Q: What surface does this nanobody cover on its target, a PqqD family chaperone of lasso peptide biosynthesis from Actinomycetes?

The target sequence: MPFTLAGHITWTRTEYGMVLLDEAKGAYWNLNPTGVTVLQVLLDSGDLDAAAAALVQEHAVDVGTARADADELLSALRSAGLVLERG

The starting nanobody: QVQLVESGGGLVQAGGSLRLSCAASGSIFRYFSMGWYRQAPGKQRELVATISKSGSTNYADSVKGRFTISRDNAKNTVYLQMNSLKPEDTAVYYCRHINKFLEPLDNYWGQGTQVTVSS

Co-folded model of the target and the binder:
């Protein structure tokens, strides 16, 4: 499992996706339903191809676009300090 | 985590120019789409310009032809060149990562950089 939520991050599901709270900084983030799908697959498997496949299945996008989207979300999550790579 | 620091704001006369900078700390800057937002007093924050990690750009109608977003991945910096400035461009300007799935909520935005355009 190469990725995990940072230890100070909590979350709650909402009608419109998920809200993540950075308890250390008091900052909130909104993750839309599509993003929740990608995040869950990445946390479960750490596999961008699996996350892309989930996007293709749910949203009828091509696999190349889905892979780029999953990669961009992972990069954003890591940049924001919400997700860490186990290392 | 990546920190974003906006700078380059100030007071300028209408018709003038300013160049805003957004310096990112961290080694993964080049993997993000980036954007500039602005918020005028009493108004909602609006997206002004975006630039993808590959360099593709998009602009709000109100600034097309006057503003240019650019990035220098070697310096981990995004710029907003603002020309032909108008009083209605007066606002606090913010730089943020752009992602179609993930967005910060209102309590995250920080200080930004103030641009004031006088007539």
């Amino acid at each position: 499992m190469p990725f995990t939520l940072a230890g100070h991050i909590t979350w709650t599901r909402t009608e419109y996706g998920m809200v993540l709270l950075d308890e250390a900084k008091g900052a909130y983030w909104n993750l839309n339903p599509t993003g929740v799908t990608v995040l869950q697959v990445l946390l479960d498997s750490g596999d961008l191809d699996a996350a892309a496949a989930a996007l293709v299945q749910e949203h009828a996008v091509d696999v190349g676009t889905a892979r780029a989207d999953a990669d961009e979300l992972l990069s954003a999550l890591r940049s924001a300090g919400l997700v860490l790579e186990r290392g | 985590q990546v920190q974003l620091v906006e700078s380059g704001g100030g007071l300028v006369q209408a018709g003038g120019s300013l160049r805003l900078s957004c310096a990112a700390s961290g080694s993964i800057f080049r993997y993000f789409s980036m954007g500039w937002y602005r918020q005028a007093p009493g108004k909602q924050r609006e997206l002004v310009a975006t630039i993808s990690k590959s360099g593709s750009t998009n602009y709000a109608d109100s600034v097309k032809g006057r503003f240019t977003i650019s990035r220098d991945n070697a310096k981990n910096t995004v710029y907003l060149q603002m020309n032909s400035l108008k009083p209605e461009d007066t606002a606090v300007y913010y730089c943020r990562h752009i992602n179609k799935f993930l967005e910060p909520l209102d309590n995250y935005w920080g200080q930004g950089t103030q641009v004031t355009v006088s007539s």

A: It covers an exposed strand and the neighboring helices. The binder's CDR3 pairs backbone to backbone with target Tyr28, Asn30 and Asn32, and reaches across to a helix running through Asp69, Leu73 and Ser79, which CDR1 also touches. Numbering is sequential along each chain, with no antibody scheme. All structures and outcomes here are computed rather than measured, so they may be mistaken.

Q: The first round changes the binder's CDR3 with K100G/L105Y/Y108E. Lys100 forms a salt bridge with target Asp69, Leu105 lies along the strand, and Tyr108 rests on target Ala27 and Trp29. What happens?

A: Predicted affinity is far lower, and the starting design stays. No reliable pose emerges. Losing a salt bridge and replacing an aromatic contact with a charge could both hurt, but the three changes cannot be separated.

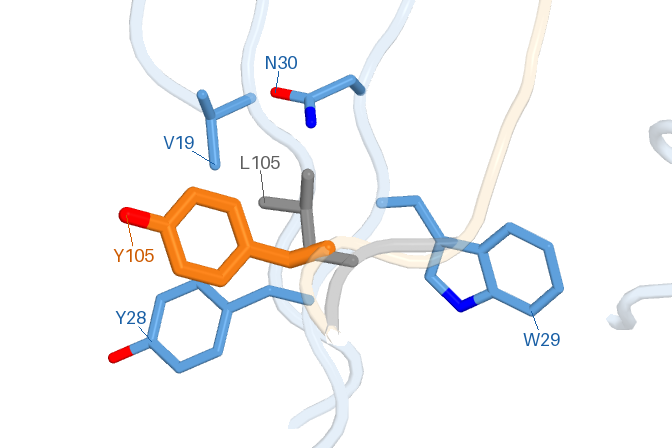
L105Y beside target Val19, Tyr28, Trp29 and Asn30, with the old side chain gray, the new one orange and the target's residues blue. Only one of the repeated predictions is pictured each time, with dashes for its possible hydrogen bonds; only those that persist from model to model count as bonds in the text.

Q: What about F32W in CDR1, where Phe32 sits against target Ser75, Ala76 and Ser79?

A: This is predicted to be beneficial and is carried forward. Trp32 keeps Ala76, reaches target Trp29 and hydrogen-bonds to Ser79. The larger ring, with its NH donor, probably helps by spanning helix and strand. Binder Ser33 and Lys53 gain hydrogen bonds to target Glu72 and Ser75, respectively, while binder Val2 and His97 let go of Ser79.

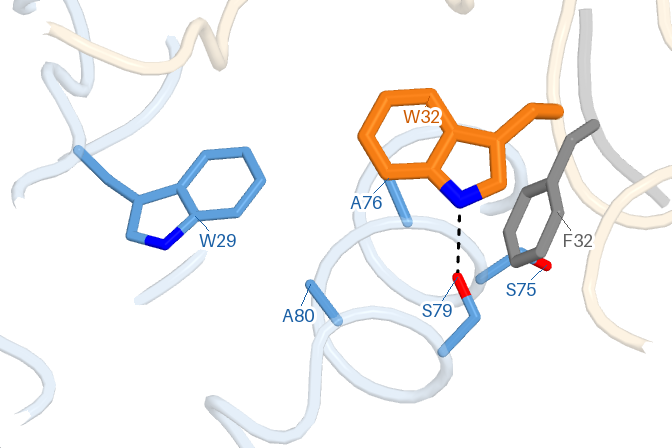
F32W with target Trp29, Ser75, Ala76, Ser79 and Ala80.

Q: Next door, binder Tyr31 only grazes target Ser75 and Ala76. How does Y31T fare?

A: Predicted affinity is lower, so Tyr31 stays. Threonine just brushes target Glu72 and Ser75, and binder Lys53 loses its hydrogen bond to Ser75. The tyrosine may help position its neighbors.

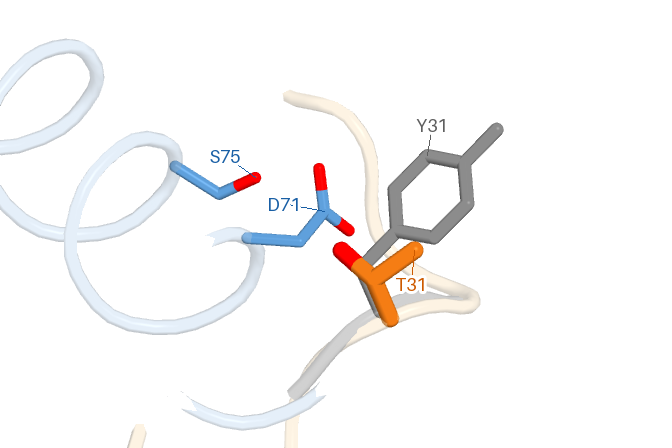
Y31T near target Asp71 and Ser75, with the old binder overlaid on the new pose.

Q: In CDR3, Phe101 pairs with the backbone of target Asn32 and nestles among Thr34, Gly35, Asp69 and Leu73. What does F101S do?

A: It is predicted to be strongly deleterious and is dropped. The complex has no dependable pose, probably because serine leaves the ring's pocket largely empty.

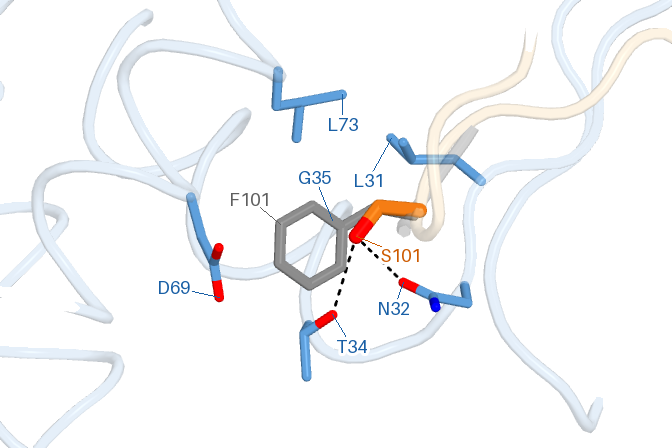
F101S with target Leu31, Asn32, Thr34, Gly35, Asp69 and Leu73.

Q: Binder Asn99 hydrogen-bonds to the backbone of target Glu72 and touches Leu73. And N99M?

A: Predicted affinity is much lower, so Asn99 remains. The binder cannot be placed with confidence. Methionine is longer and cannot donate that hydrogen bond, which suggests the spot suits a compact polar group.

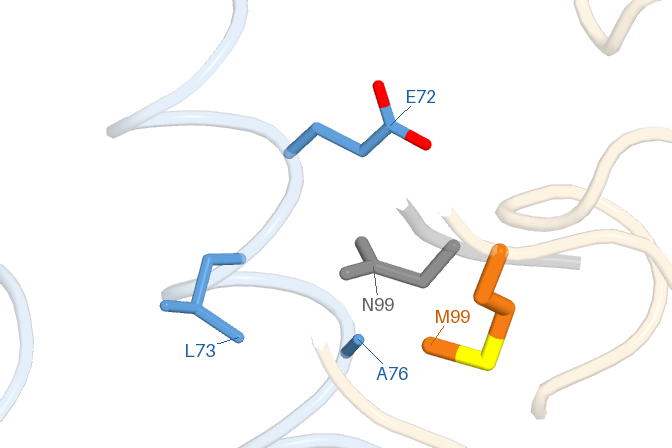
N99M with target Glu72, Leu73 and Ala76.

Q: What if F101Y adds a hydroxyl to the ring lying between target Thr34 and Leu73?

A: The change is predicted to be neutral, and Phe101 is kept. Tyrosine preserves the contacts and adds a hydrogen bond to target Asp69. That bond may only repay the cost of taking both groups away from water.

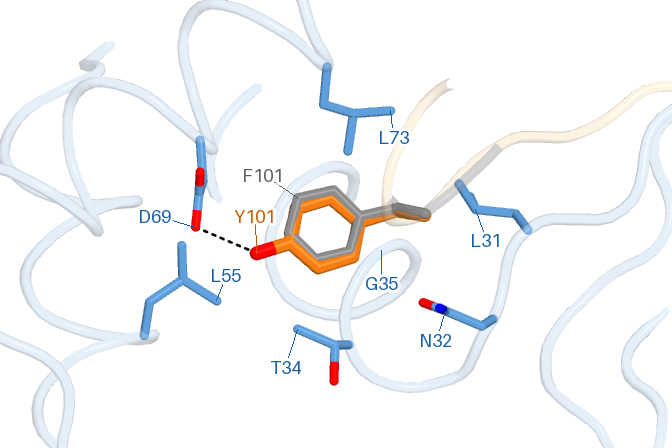
F101Y with target Leu31, Asn32, Thr34, Gly35, Leu55, Asp69 and Leu73.

Q: Now L102I/P104M/D106N, all in CDR3. Leu102 contacts target Trp29, Leu31, Leu73, Ala76, Leu77 and Leu82, Pro104 leans on Trp29, and Asp106 hardly meets Tyr28. What is the result?

A: Predicted affinity is higher, and all three changes enter the best design so far. Ile102 touches only Trp29, Leu31 and Leu73, Met104 stays on Trp29, and binder Leu105 loses target Val19. Asn106 hydrogen-bonds to the backbone of target Gly26 and Tyr28. Those bonds are a plausible source of the gain, though this round cannot assign credit.

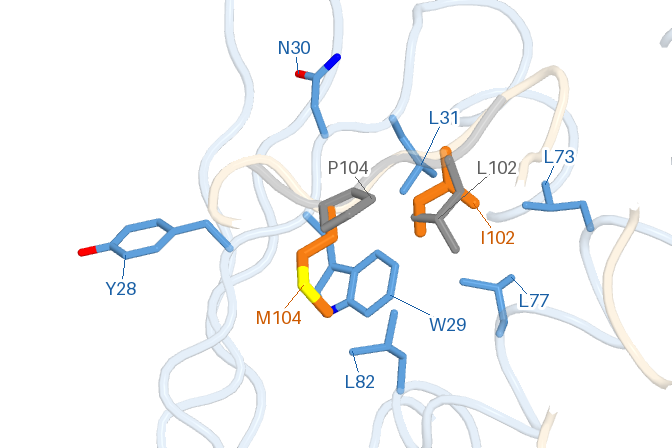
L102I/P104M with target Tyr28, Trp29, Asn30, Leu31, Leu73, Leu77 and Leu82.

Q: How about I28V/F101L/I102G? Binder Ile28 touches target Ser79, Phe101 fills its pocket, now also meeting target Leu55, and Ile102 covers Trp29, Leu31 and Leu73.

A: The set is predicted to be highly deleterious and is discarded. It yields no trustworthy pose. All three side chains shrink, so lost hydrophobic packing is a likely cause, with each one's share unknown.

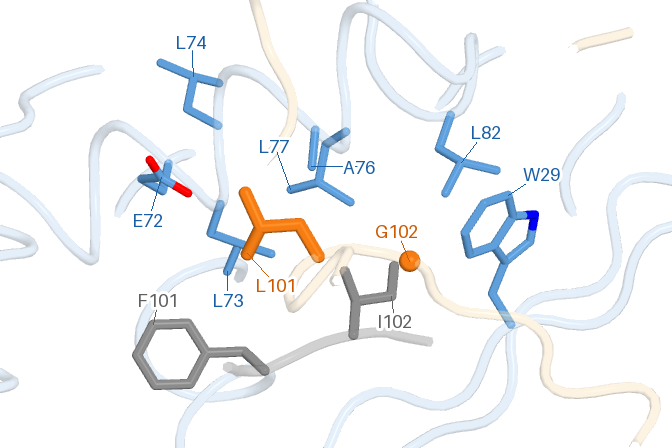
F101L/I102G overlaid on the earlier design's pose, with target Trp29, Glu72, Leu73, Leu74, Ala76, Leu77 and Leu82.

Q: Binder Trp32 links target Trp29, Ala76 and Ser79. What follows from W32V?

A: Predicted affinity falls sharply, and Trp32 stays. The pose becomes uncertain. Valine presumably is too short to bridge the gap, and its side chain cannot hydrogen-bond. The predicted order here is tryptophan, phenylalanine, then valine.

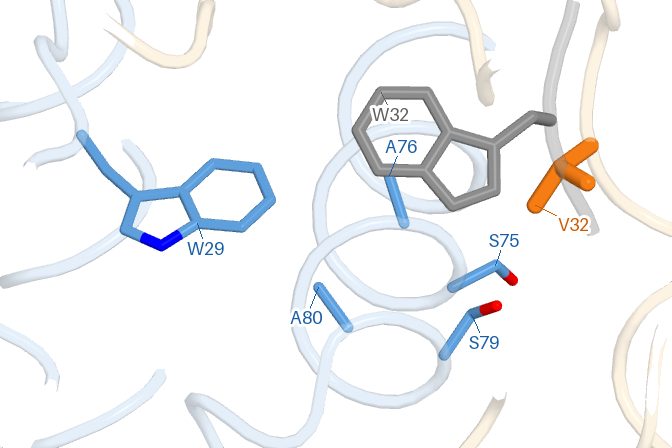
W32V with target Trp29, Ser75, Ala76, Ser79 and Ala80.

Q: N106D restores the starting residue where binder Asn106 bonds to the backbone of target Gly26 and Tyr28. Does it matter?

A: The reversal is predicted to be strongly deleterious, so Asn106 is retained. Aspartate makes no lasting contact with the target. An amide can donate hydrogen bonds to backbone carbonyls, whereas a carboxylate cannot and may be repelled. This isolates Asn106 as important in the current design.

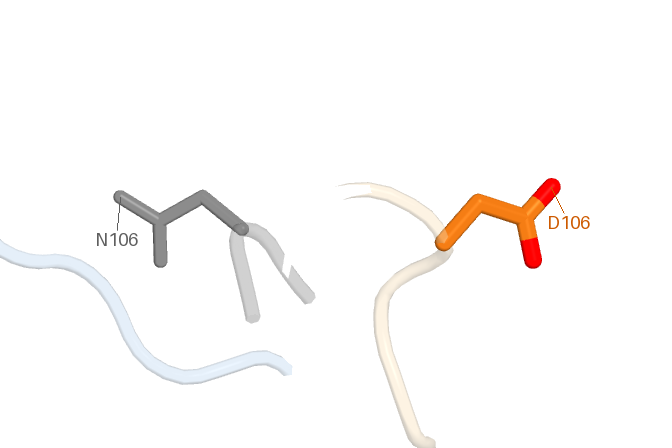
N106D with the old binder overlaid on the new pose, and no target residue near enough to draw.

Q: What does F101K do to the ring's site among target Thr34, Gly35, Leu55, Asp69 and Leu73?

A: Predicted affinity is lower, and the change is set aside. Lysine keeps the backbone pairing and most contacts and hydrogen-bonds to Thr34, but it loses Leu55 and forms no salt bridge with Asp69. A flexible charged chain probably fills this pocket less well than a ring.

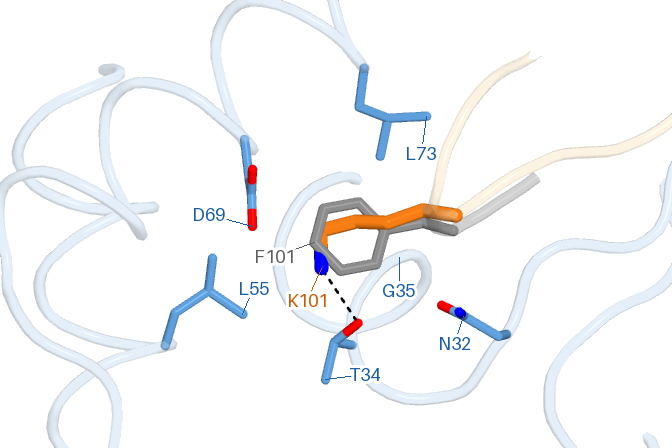
F101K with target Asn32, Thr34, Gly35, Leu55, Asp69 and Leu73.

Q: F101L/I102S/E103D alters the binder's pocket ring, the isoleucine on target Trp29, Leu31 and Leu73, and the glutamate whose backbone pairs with target Asn30. How does it come out?

A: Predicted affinity is far lower, and none is kept. No convincing pose is found. Putting polar serine on a hydrophobic patch is one suspect, but the changes arrive together.

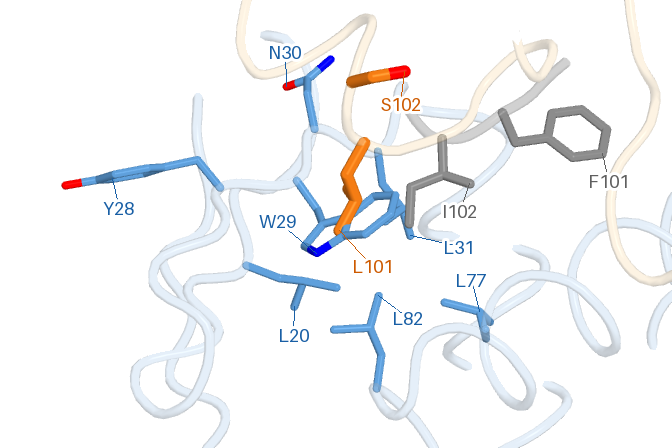
F101L/I102S overlaid on the earlier design's pose, with target Leu20, Tyr28, Trp29, Asn30, Leu31, Leu77 and Leu82.

Q: In CDR1, Ser33 hydrogen-bonds to target Glu72. What about S33A?

A: It is predicted to be neutral, and Ser33 stays. Alanine makes only glancing contact with Glu72, so the serine's bond seems to contribute little, perhaps because water competes for it.

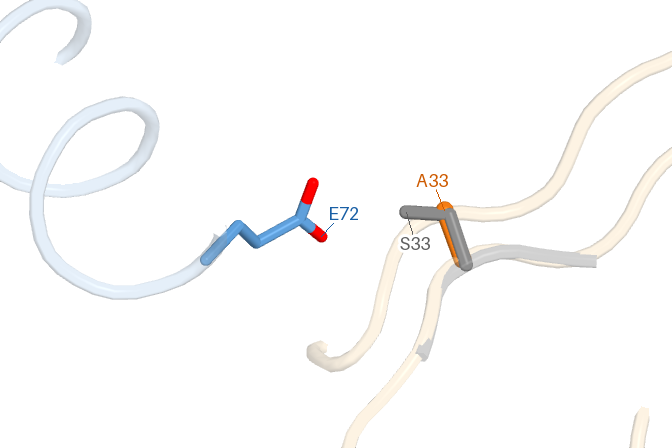
S33A with target Glu72.

Q: And F101L on its own, replacing the ring that stretches from target Asn32 to Leu55 and Asp69?

A: Predicted affinity is lower, so Phe101 remains. Leucine keeps the backbone pairing and touches Thr34, Gly35 and Leu73, but no longer packs against Asn32, Leu55 or Asp69. Binder Asn99 also loses Leu73. Hydrophobicity without the ring's reach appears insufficient. The loss is milder than in either triple containing F101L, suggesting that the accompanying changes add harm.

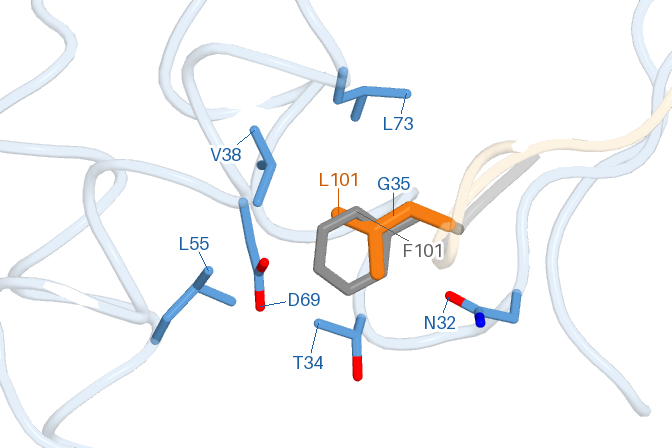
F101L with target Asn32, Thr34, Gly35, Val38, Leu55, Asp69 and Leu73.

Q: Binder Leu105 pairs with the backbone of target Tyr28 and lies against Tyr28 and Asn30. What comes of L105F?

A: This is predicted to be deleterious and is not adopted. Phenylalanine makes the same contacts, but binder Asn106 loses its bond to the Tyr28 backbone. The bulkier ring may nudge that neighbor out of place.

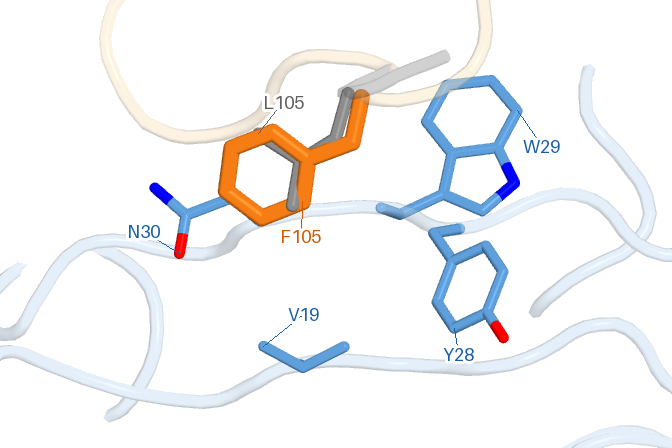
L105F with target Val19, Tyr28, Trp29 and Asn30.

Q: Binder Met104 rests on target Trp29. How does M104I compare?

A: Predicted affinity is lower, leaving Met104 in place. Isoleucine still touches Trp29, and binder Leu105 even regains target Val19, so the contacts do not explain the loss.

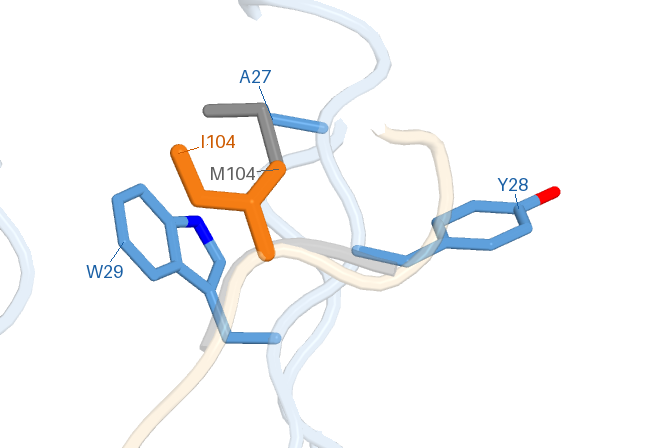
M104I with target Ala27, Tyr28 and Trp29.

Q: S33G removes the binder side chain that hydrogen-bonds to target Glu72. What is the effect?

A: It is predicted to be beneficial and joins the best design so far. Gly33 bonds to Glu72 through its backbone, and binder Asn106 gains packing against target Tyr28. Since alanine gives no gain, glycine's extra room or flexibility may be what lets the backbone engage the glutamate.

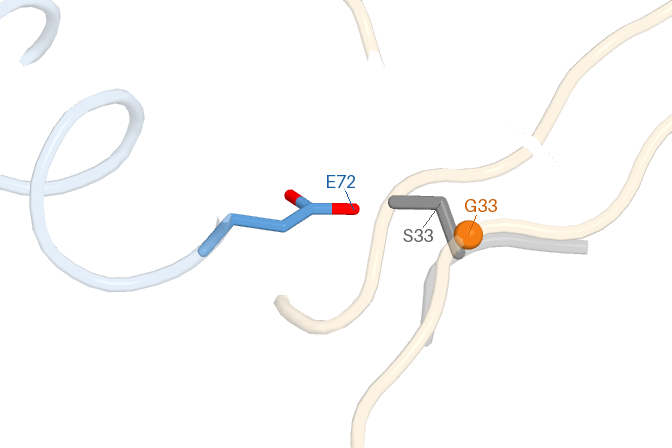
S33G with target Glu72.

Q: Which design is best overall?

A: The one carrying F32W/S33G/L102I/P104M/D106N. Its predicted affinity is far higher than the starting nanobody's, and its interface is modelled with confidence.

Its sequence: QVQLVESGGGLVQAGGSLRLSCAASGSIFRYWGMGWYRQAPGKQRELVATISKSGSTNYADSVKGRFTISRDNAKNTVYLQMNSLKPEDTAVYYCRHINKFIEMLNNYWGQGTQVTVSS

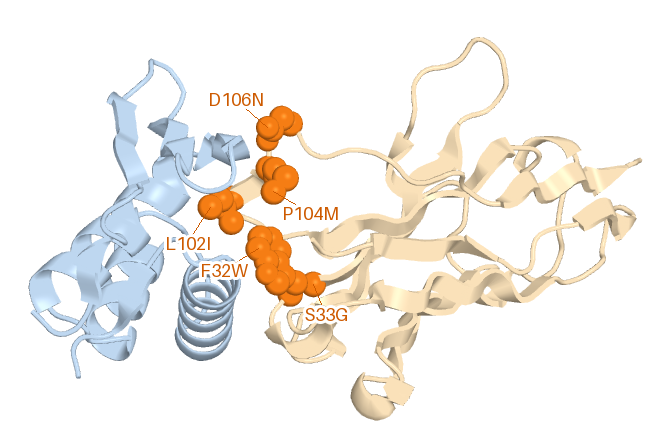
The final complex, with the target pale blue, the binder pale orange and the side chains that differ from the start as orange spheres.

Q: What does this target want from a binder?

A: The predictions favor a CDR3 that pairs along the target's strand, with phenylalanine or tyrosine at binder position 101 filling the pocket by target Thr34, Leu55 and Leu73. Asparagines at binder positions 99 and 106 bond to the target's backbone. In CDR1, Trp32 bridges strand and helix, Gly33 offers its backbone to target Glu72, and Tyr31 is preferred to threonine.

Along CDR3, the predictions also favor Met104 over isoleucine and Leu105 over phenylalanine. A hydrophobic residue at 102 and the salt bridge from binder Lys100 to target Asp69 look worth keeping, though neither position is changed alone. The substitutions to avoid are a small side chain at 32, a nonaromatic one at 101, methionine at 99 and aspartate at 106.